Client: The target is the PTS system sorbose subfamily IIB component from Faecalibacterium, and the binder is a nanobody. Residue numbers simply count along each chain as shown.
Target sequence: MIALLRIDERLIHGQVATSWSKALDIDTIVCASDEAAQNPLKKKMLLIAAPPGKKTHVRSVDEVIGLLQDPRAERMKIFLLTDNPKDALKLVSALGLKNVNLGNYHNRKAEHTASVSMYVQLDRDDLGALKEISERVADAYVQSLPSTEKTSLKAFVAAAEKAEWK
Starting binder sequence: QVQLVETGGGLVQAGGSLRLSCAASGNTSNIFAMGWYRQAPGKQRELVAAIPGIDYTKYADSVQGRFTISRDNAKNAVYLQMNSLTPEDTAVYFCNAKSASLETDEEPKDYWGQGTQVTVSS

Co-folded model of the target and the binder:
Amino acid sequence: MIALLRIDERLIHGQVATSWSKALDIDTIVCASDEAAQNPLKKKMLLIAAPPGKKTHVRSVDEVIGLLQDPRAERMKIFLLTDNPKDALKLVSALGLKNVNLGNYHNRKAEHTASVSMYVQLDRDDLGALKEISERVADAYVQSLPSTEKTSLKAFVAAAEKAEWK
Amino acid sequence: QVQLVETGGGLVQAGGSLRLSCAASGNTSNIFAMGWYRQAPGKQRELVAAIPGIDYTKYADSVQGRFTISRDNAKNAVYLQMNSLTPEDTAVYFCNAKSASLETDEEPKDYWGQGTQVTVSS
Repeated sequence: MIALLRIDERLIHGQVATSWSKALDIDTIVCASDEAAQNPLKKKMLLIAAPPGKKTHVRSVDEVIGLLQDPRAERMKIFLLTDNPKDALKLVSALGLKNVNLGNYHNRKAEHTASVSMYVQLDRDDLGALKEISERVADAYVQSLPSTEKTSLKAFVAAAEKAEWK
Repeated sequence: QVQLVETGGGLVQAGGSLRLSCAASGNTSNIFAMGWYRQAPGKQRELVAAIPGIDYTKYADSVQGRFTISRDNAKNAVYLQMNSLTPEDTAVYFCNAKSASLETDEEPKDYWGQGTQVTVSS
């Protein structure tokens, strides 16, 4: 069972990973990231950063879809992480996810972006992906830590559409 | 311990069709993905098509619309229907299976067949 998909550009880091793992009562962490899966140093650092006692995997997006479409994954309590909105939409579409959290994400490569909050900077394609997630996923929200303020993803997308795009 | 056996390669004229088959045997319970790769002389092995999950398919841009991958889980088999073949499709085609378990920390394992030659004449 996939307890949550979180979008976090840093994937596994510090007390963010520990706090979410405890709040969700998970046994398994799965990072879906092509970049991290292909980079041995980044993969090793993510595995070291993982909370103790949790099975942790860093795999490409396609491999994660394959692993989690296996019915045997239903008996696991899974915290799913990805590092960008487009891959999050791909995971939502392939796995039929019900719970999605936007933690943090900064698009530093695109020519035209909006800084919707201090934690989220998007291009138009990123916003399109988040909008589609907000339409498909019943429980989609923005929240940094389990103890912090929760904002619906729909409200966040509406704010982003009105933001200054530079 | 997974063994993969490819069949269906051969010589075909441009515009023709072939169907490749690959059967997996051995300890197949942890195979989560199967696919086809190809390698032309002097080139790197490249993805042709894969089924990373039960109802998810992926294709290289160069074969999109011409090739169709399918999987029969009951037979532990994967198939590649290749239509509208061109000489640029000439290569050794390899079956791939990926095996992993989320219950352990072990890295995924790749299993490869010995390959089957596909030759497309002009």
Each effect discussed here rests on how a structure prediction model scores the interface, so structures and outcomes alike are computed, not measured.
Would the Pro108 to Arg variant bind the target weaker than the starting design, or stronger?

Consultant: Stronger, most likely, so it becomes the running best. Pro108 sits in CDR3 and rests against the target's Arg59. In the model, Arg108 lies against the target's Glu63 instead. Nearby in CDR3, Ala100 now touches Leu67, Glu103 touches Met76, and Asp105 hydrogen-bonds to His57. A plausible reason is that a positive side chain suits the acidic Glu63 better than a neutral proline does.

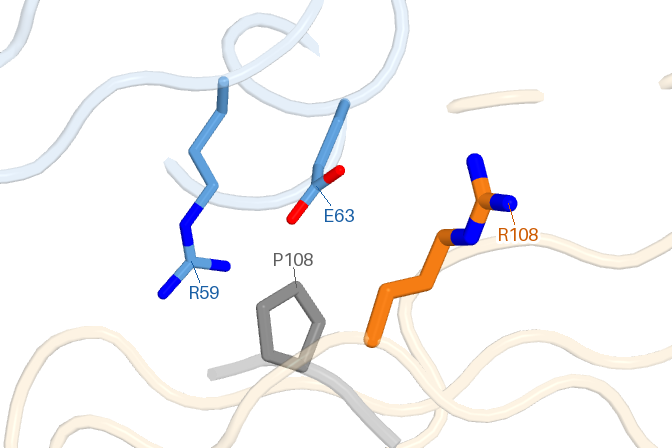
Close-up of the Pro108 to Arg mutation, with the old side chain in gray, the new one in orange, and the target's Arg59 and Glu63 in blue. Dashes in these pictures mark polar contacts in a single prediction; a bond that most other predictions lack is treated as absent in the text.

Client: Next, two CDR2 mutations together, Gly53 to Thr and Tyr56 to His. Would that variant be a stronger or a weaker candidate for binding the target?

Consultant: Weaker, it seems, so the running best stays. Tyr56 hydrogen-bonds to the target's Asp62 and Lys90 and lies against both, as well as Ile65. His56 keeps only Ile65 and adds Ala94. Gly53 has just slight contact with Gly66 and Gln69, while Thr53 rests on Ile65 and Gln69. The likely cost is the loss of tyrosine's larger ring and its hydroxyl, though the two mutations can't be separated.

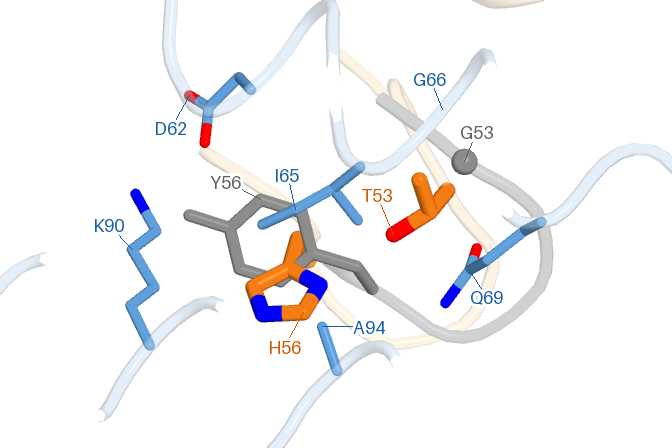
Close-up of the Tyr56 to His and Gly53 to Thr mutations, with the target's Asp62, Ile65, Gly66, Gln69, Lys90 and Ala94.

Client: What are Asn30 to Tyr in CDR1, and Asp105 to Tyr and Glu107 to Gln in CDR3, likely to do to binding?

Consultant: Likely diminish it, and the running best is unchanged. Asn30 loses its hydrogen bond to the target's Arg72, and Tyr30 merely lies against that residue. Asp105 gives up a hydrogen bond to His57 and a salt bridge with Arg59, and Tyr105 turns up beside Leu47. Glu107 loses its salt bridge with Lys43, leaving Gln107 with only slight contact there. Leu102 does gain Leu68, and Arg108 a salt bridge with Glu63. The prediction probably reflects the removal of two negative charges that face basic target residues.

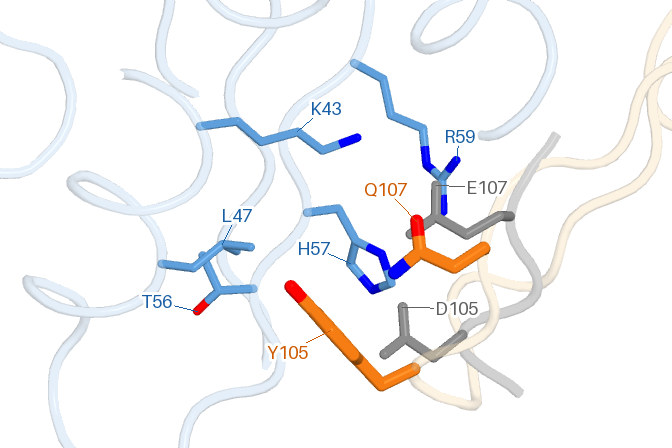
Close-up of the Asp105 to Tyr and Glu107 to Gln mutations, with the target's Lys43, Leu47, Thr56, His57 and Arg59.

Client: Would the variant with Pro52 to Lys in CDR2, plus Leu102 to His and Glu103 to Gln in CDR3, bind the target weaker than the running best, or stronger?

Consultant: Much weaker, most likely, so it is set aside. The model can't place this variant reliably, so its new contacts can't be described. What is at stake is clearer. In the running best, Leu102 lies against the target's His57, Leu67 and Met76, and its backbone hydrogen-bonds to His57. Glu103 forms a salt bridge with Arg75, touches Met76, and bonds to Lys55 through its backbone. Pro52 is only lightly in contact. Perhaps a polar histidine is a poor substitute for leucine on that greasy surface, but three mutations share the blame.

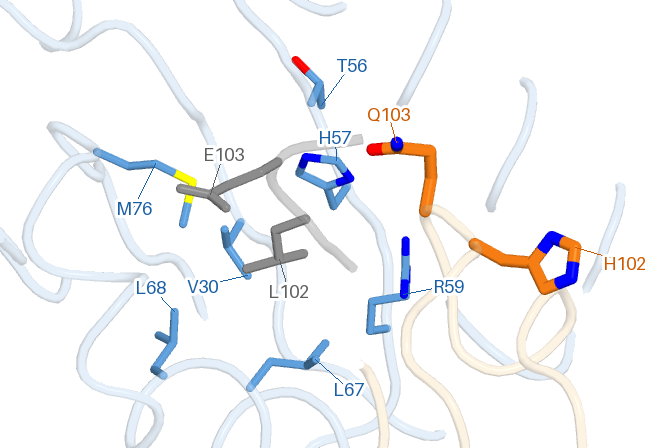
Close-up of the Leu102 to His and Glu103 to Gln mutations, laid onto the earlier design's pose, with the target's Val30, Thr56, His57, Arg59, Leu67, Leu68 and Met76.

Client: Now Asp55 to His in CDR2, with Glu103 to Trp and Asp105 to Asn in CDR3. Would that be a stronger or a weaker candidate for binding the target?

Consultant: Weaker, it seems, and the running best holds. Trp103 covers the target's Asp70, Arg72 and Met76, but the salt bridge with Arg75 and the backbone hydrogen bond to Lys55 are gone. Asn105 keeps the hydrogen bond to His57 and loses the salt bridge with Arg59. His55 stays near Gln69, much as Asp55 does. Tyr56 also lets go of Asp62 and picks up Ala94. The simplest inference is that swapping acids for neutral side chains opposite arginines costs more than the tryptophan returns.

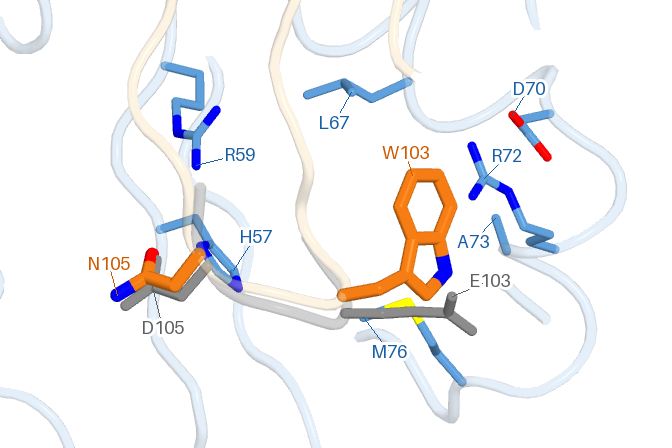
Close-up of the Glu103 to Trp and Asp105 to Asn mutations, with the target's His57, Arg59, Leu67, Asp70, Arg72, Ala73 and Met76.

Client: What are Ser29 to Asp and Phe32 to Tyr, both in CDR1, and Glu107 to Lys in CDR3 likely to do to binding?

Consultant: Likely enhance it, and this design becomes the running best. The contacts don't readily explain why. Residue 29 keeps its backbone hydrogen bond to the target's Arg72. Tyr32 still lies on Glu63 and Gly66 but loses Leu67. Glu107 gives up its salt bridge with Lys43, and Lys107 has no lasting partner. Ala100 gains Glu63, and the backbone of Ser101 bonds to Arg59. Against that, Glu103 loses both Arg75 and Met76, and Asp105 its hydrogen bond to His57.

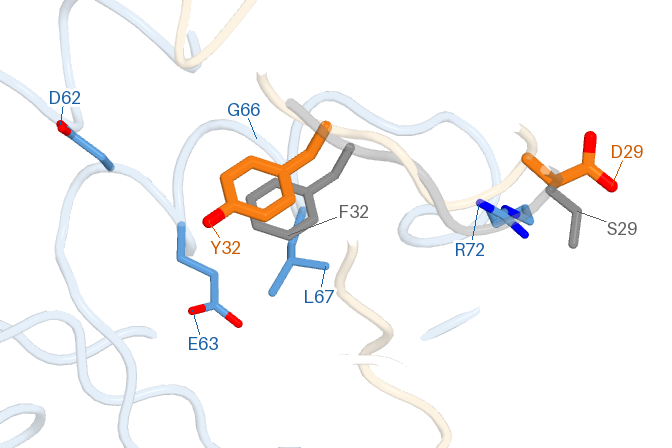
Close-up of the Phe32 to Tyr and Ser29 to Asp mutations, with the target's Asp62, Glu63, Gly66, Leu67 and Arg72.

Client: Suppose two of those are reversed, Tyr32 to Phe and Lys107 to Glu, while Asp29 stays. Would that variant bind the target weaker than the running best, or stronger?

Consultant: Weaker, most likely, so Tyr32 and Lys107 remain. Phe32 recovers the target's Leu67 alongside Glu63 and Gly66, yet Glu107 doesn't recover a steady contact. Elsewhere in CDR3, Ala100 loses Glu63, and the backbones of Ser101 and Leu102 lose their hydrogen bonds to Arg59 and His57. Those lost bonds may outweigh what the phenylalanine gains, though the result doesn't say which reversal matters.

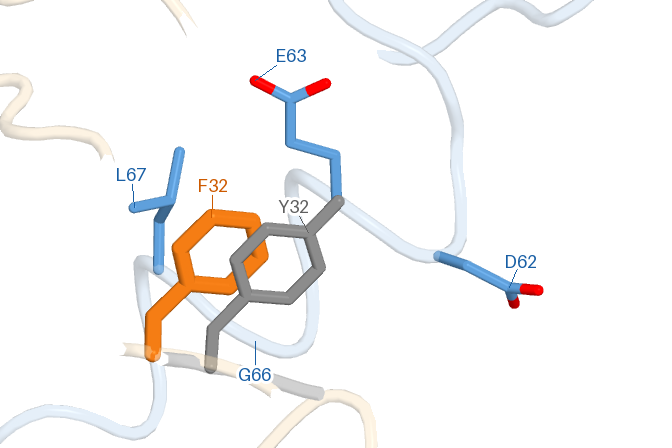
Close-up of the Tyr32 to Phe mutation, with the target's Asp62, Glu63, Gly66 and Leu67.

Client: And Tyr32 to Phe with Ile54 to Thr in CDR2: a stronger or a weaker candidate for binding the target?

Consultant: Weaker, it seems, and the running best stands. Thr54 keeps the backbone hydrogen bond to the target's Gln69 but not the side-chain contact that Ile54 makes there. Phe32 again reaches Leu67, and Glu103 regains its salt bridge with Arg75. Meanwhile Tyr56 no longer lies against Asp62, and Ala100 loses Glu63 and Leu67. Threonine is smaller and more polar than isoleucine, which may be part of the cost.

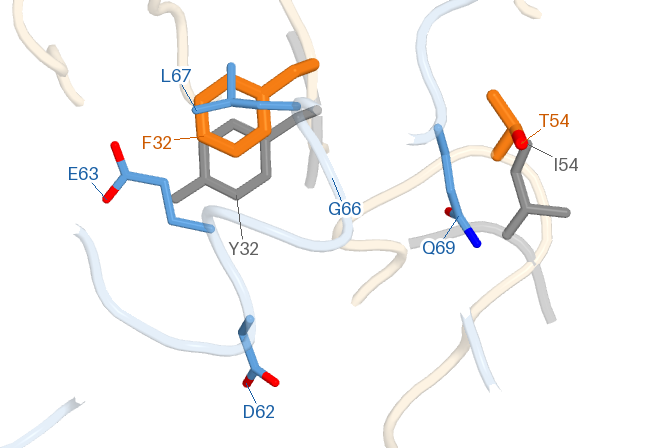
Close-up of the Tyr32 to Phe and Ile54 to Thr mutations, with the target's Asp62, Glu63, Gly66, Leu67 and Gln69.

Client: What are Asn30 to Ala in CDR1 and Leu102 to Asp in CDR3 likely to do to binding?

Consultant: Likely diminish it severely, so neither is kept. The predicted pose is too uncertain to read new contacts from. In the running best, Asn30 hydrogen-bonds to the target's Arg72, and alanine can't do that with its side chain. Leu102 sits against His57, Leu67 and Met76. Putting a charged aspartate on that largely greasy patch is a likely source of trouble, although the pair isn't tested separately.

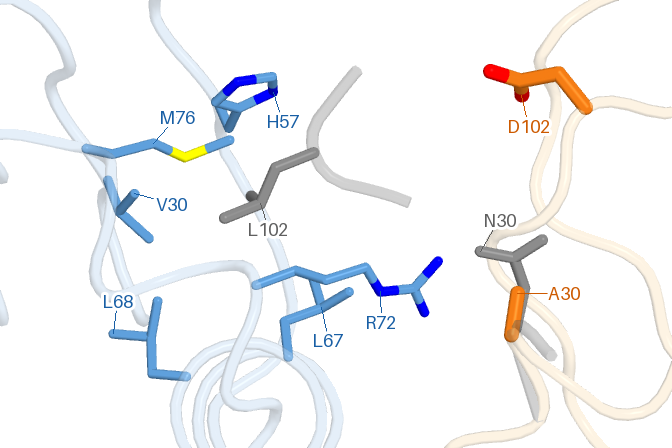
Close-up of the Leu102 to Asp and Asn30 to Ala mutations, laid onto the earlier design's pose, with the target's Val30, His57, Leu67, Leu68, Arg72 and Met76.

Client: Next, Asp29 to Ser and Arg108 to Pro, which restore the starting residues, together with Pro52 to Tyr in CDR2. Would that variant bind the target weaker than the running best, or stronger?

Consultant: Much stronger, most likely, and it becomes the running best. Tyr52 lies over the target's Asp62 and Glu63, where Pro52 reaches only Asp62. Ser29 keeps the backbone bond to Arg72. Pro108 rests on Arg59, giving up arginine's salt bridge with Glu63 but also its closeness to the like-charged Lys43 and Arg59. Tyr32 gains Leu67 and a hydrogen bond to Glu63, and the backbone of Asp55 bonds to Gln69. Ala100 and Ser101 lose contacts. Tyrosine's greater size at 52 may well help, but no single mutation can claim the gain.

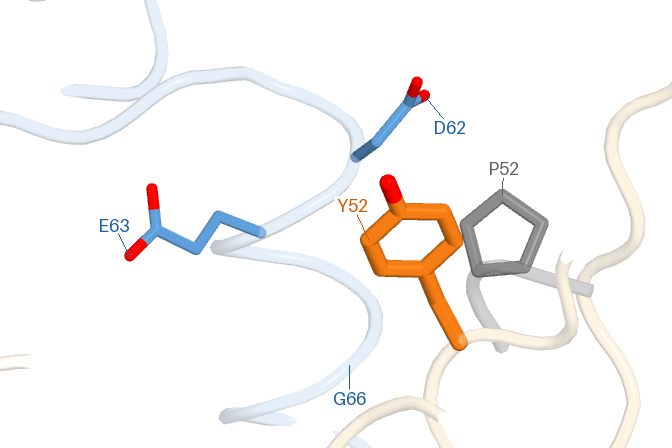
Close-up of the Pro52 to Tyr mutation, with the target's Asp62, Glu63 and Gly66.

Client: Would Tyr52 to Asn with Lys58 to Asn, both in CDR2, be a stronger or a weaker candidate for binding the target?

Consultant: Far weaker, it seems, so both originals stay. The model finds no dependable placement for this variant. Before the change, Tyr52 covers the target's Asp62 and Glu63, and Lys58 forms a salt bridge with Asp62. Asparagine is smaller than tyrosine and, unlike lysine, carries no charge to pair with Asp62, which could account for the drop.

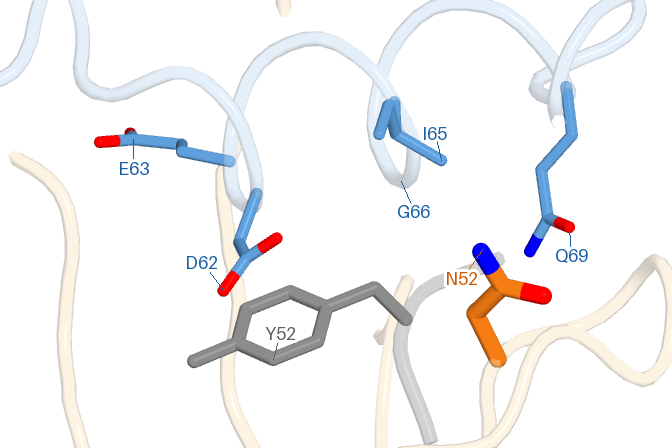
Close-up of the Tyr52 to Asn mutation, with the target's Asp62, Glu63, Ile65, Gly66 and Gln69.

Client: What's Ile54 to Leu, on its own, likely to do to binding?

Consultant: Likely nothing, and the running best keeps Ile54. The backbone hydrogen bond to the target's Gln69 remains, and Leu54 also lies against that residue. Isoleucine and leucine are similar in size and equally greasy, so near equivalence is unsurprising.

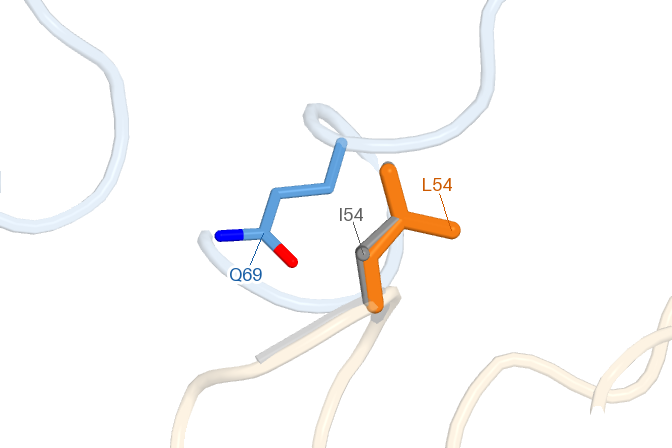
Close-up of the Ile54 to Leu mutation, with the target's Gln69.

Client: Would the variant with Tyr32 to Trp, Tyr52 to Asn and Tyr56 to Glu bind the target weaker than the running best, or stronger?

Consultant: Much weaker, most likely, so all three tyrosines stay. Trp32 touches the target's Asp62, Glu63 and Gly66 but loses Leu67 and the hydrogen bond to Glu63. Asn52 and Glu56 hold no steady contacts, whereas Tyr56 bonds to Asp62 and covers Ile65 and Lys90. Asp55 also loses its hydrogen bonds to Gln69, and Glu103 loses Met76. One likely factor is charge, since a glutamate at 56 would face the acidic Asp62.

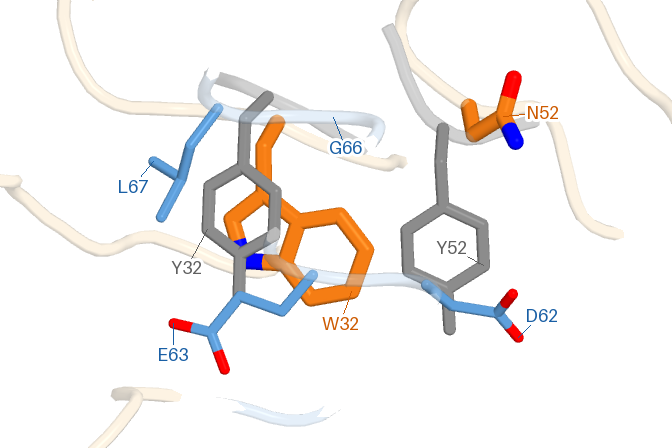
Close-up of the Tyr32 to Trp and Tyr52 to Asn mutations, with the target's Asp62, Glu63, Gly66 and Leu67.

Client: Tyr32 to Phe comes up again, this time with Ala100 to Gly in CDR3. Is that a stronger or a weaker candidate for binding the target?

Consultant: Stronger, it seems, and it becomes the running best. Phe32 gives up the hydrogen bond to the target's Glu63 but still covers Glu63, Gly66 and Leu67. Gly100 makes only slight contact with Leu67. The visible gain is at Leu102, which now also reaches Val30 and Leu68. Removing a side chain at 100 may let the loop settle differently, but the two mutations aren't separated.

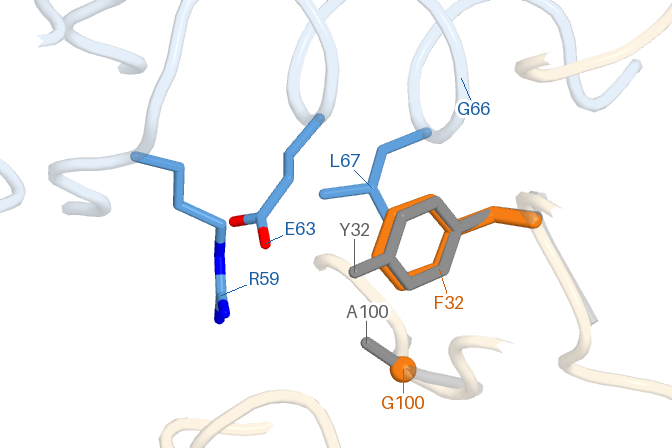
Close-up of the Tyr32 to Phe and Ala100 to Gly mutations, with the target's Arg59, Glu63, Gly66 and Leu67.

Client: What are Phe32 to Asn and Tyr52 to Phe likely to do to binding?

Consultant: Likely diminish it, so the running best is unchanged. Phe52 still covers the target's Asp62 and Glu63, as Tyr52 does. Asn32 keeps Leu67 alone, losing Glu63 and Gly66. Ile54 gains Gln69, Tyr56 a hydrogen bond to Lys90, and Glu103 a salt bridge with Arg72, while Leu102 loses Leu68. The loss of the aromatic ring at 32 is the likelier culprit, given how little changes at 52.

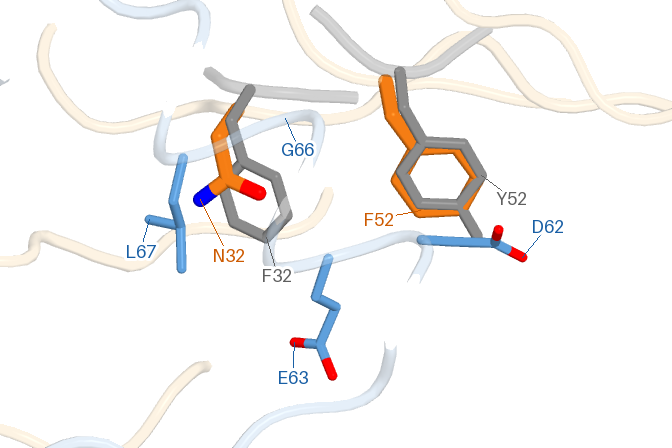
Close-up of the Tyr52 to Phe and Phe32 to Asn mutations, with the target's Asp62, Glu63, Gly66 and Leu67.

Client: Would the variant with Asp55 to Glu in CDR2 and Thr104 to Ile in CDR3 bind the target weaker than the running best, or stronger?

Consultant: Weaker, most likely, and it isn't carried forward. Asp55 hydrogen-bonds to the target's Gln69 through both backbone and side chain, and Glu55 has only slight contact there. Thr104 has a minor contact with His57 that Ile104 doesn't hold. Glutamate has the same charge as aspartate, so its extra length is the probable problem at 55.

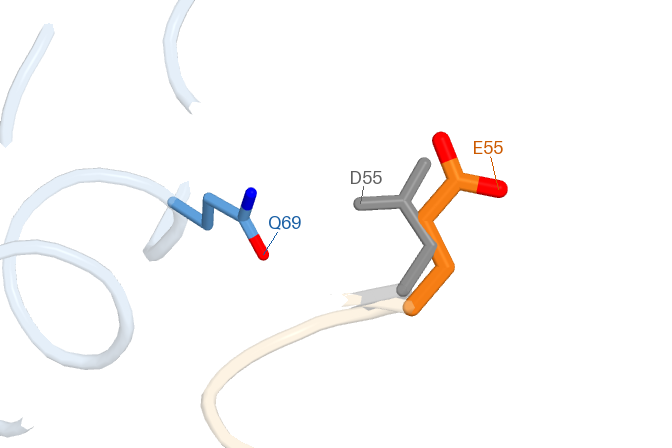
Close-up of the Asp55 to Glu mutation, with the target's Gln69.

Client: And Ser29 to Arg in CDR1 with Leu102 to Tyr in CDR3: a stronger or a weaker candidate for binding the target?

Consultant: Weaker, it seems, so Ser29 and Leu102 stay. Arg29 keeps the backbone hydrogen bond to the target's Arg72. Tyr102 still covers Val30, His57, Leu67, Leu68 and Met76, but its backbone loses the bond to His57. Glu103 gains contact with Arg72. The bulkier tyrosine may fit less comfortably, though Arg29 could contribute too.

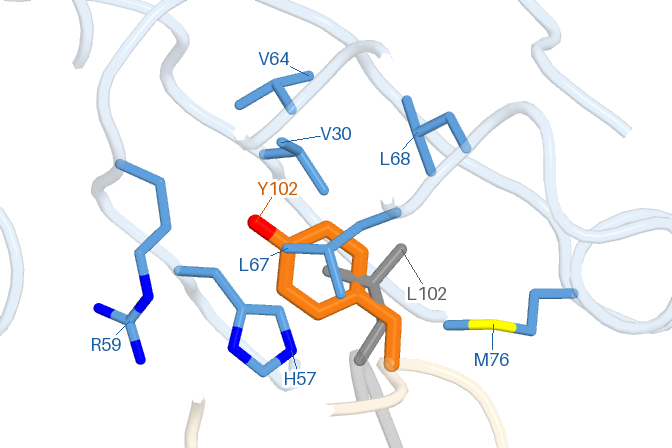
Close-up of the Leu102 to Tyr mutation, with the target's Val30, His57, Arg59, Val64, Leu67, Leu68 and Met76.

Client: What are Tyr56 to Ile in CDR2, and Lys98 to Arg and Thr104 to Phe in CDR3, likely to do to binding?

Consultant: Likely diminish it, leaving the running best in place. Ile56 still touches the target's Asp62 and Ile65 but loses the hydrogen bond to Asp62 and the contacts with Lys90 and Ala94. Arg98 gains a salt bridge with Glu63, and Phe104 shifts from slight contact with His57 to slight contact with Lys55. In CDR2, Asp55 loses its hydrogen bonds to Gln69, and Lys58 its salt bridge with Asp62. Isoleucine has no hydroxyl to replace tyrosine's, which may matter here.

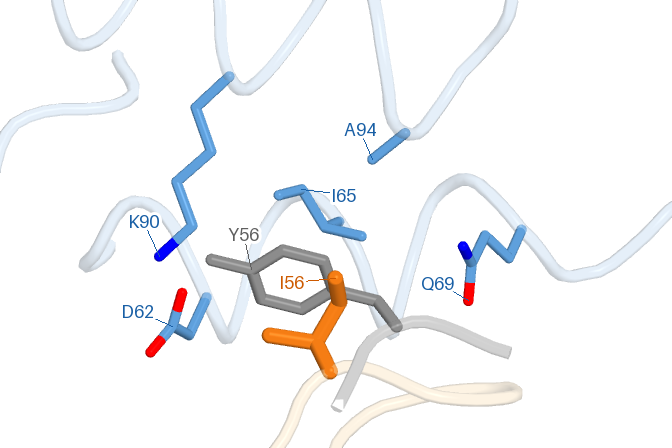
Close-up of the Tyr56 to Ile mutation, with the target's Asp62, Ile65, Gln69, Lys90 and Ala94.

Client: Which design ends up best overall, and how does it differ from the start?

Consultant: The one with Phe32 and Gly100. Compared with the start, it carries Pro52 to Tyr, Ala100 to Gly and Glu107 to Lys, and its predicted binding is far stronger.
Final binder sequence: QVQLVETGGGLVQAGGSLRLSCAASGNTSNIFAMGWYRQAPGKQRELVAAIYGIDYTKYADSVQGRFTISRDNAKNAVYLQMNSLTPEDTAVYFCNAKSGSLETDEKPKDYWGQGTQVTVSS

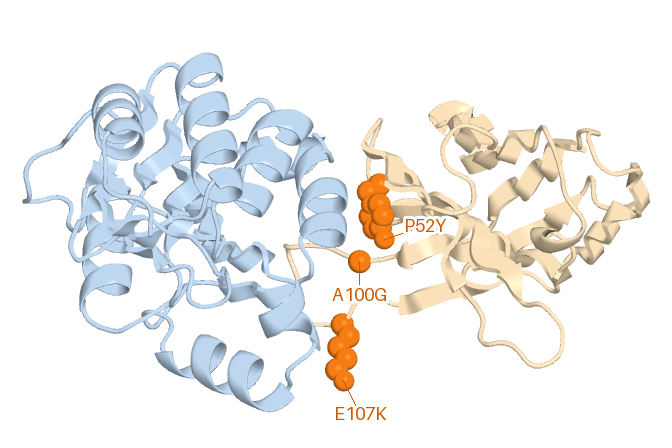
The whole final complex, with the target in pale blue, the binder in pale orange, and the side chains that differ from the start as orange spheres.

Client: So what does this target want from a binder?

Consultant: The predictions favor matching three kinds of surface. Around the target's acidic Asp62 and Glu63, they favor broad aromatics at binder positions 32, 52 and 56, with Lys58 pairing with Asp62. Phenylalanine and tyrosine both appear at 32 in successful designs. At 52, lysine and asparagine appear only in much weaker ones. At 56, histidine, glutamate and isoleucine all come with losses, so tyrosine is the safer choice.

Against the greasy patch of Val30, Leu67, Leu68 and Met76, Leu102 looks central. Histidine, aspartate and tyrosine there all accompany weaker predictions, always alongside other mutations. Near the basic Arg59, Arg72 and Arg75, the advice is to keep acids at 103 and 105 and Asn30 in CDR1. At Gln69, Asp55 seems better than histidine or glutamate, and 54 accepts isoleucine or leucine equally.

Some positions stay open. Arginine at 108 helps on its own in the starting design, yet the best design has proline. Lys107 appears in the better designs without a steady contact to explain it. What to avoid is clearer: small polar side chains in place of the aromatics, charge on the greasy patch, and acids facing Asp62. Most of these mutations are predicted in combination, so the lessons for single positions remain tentative.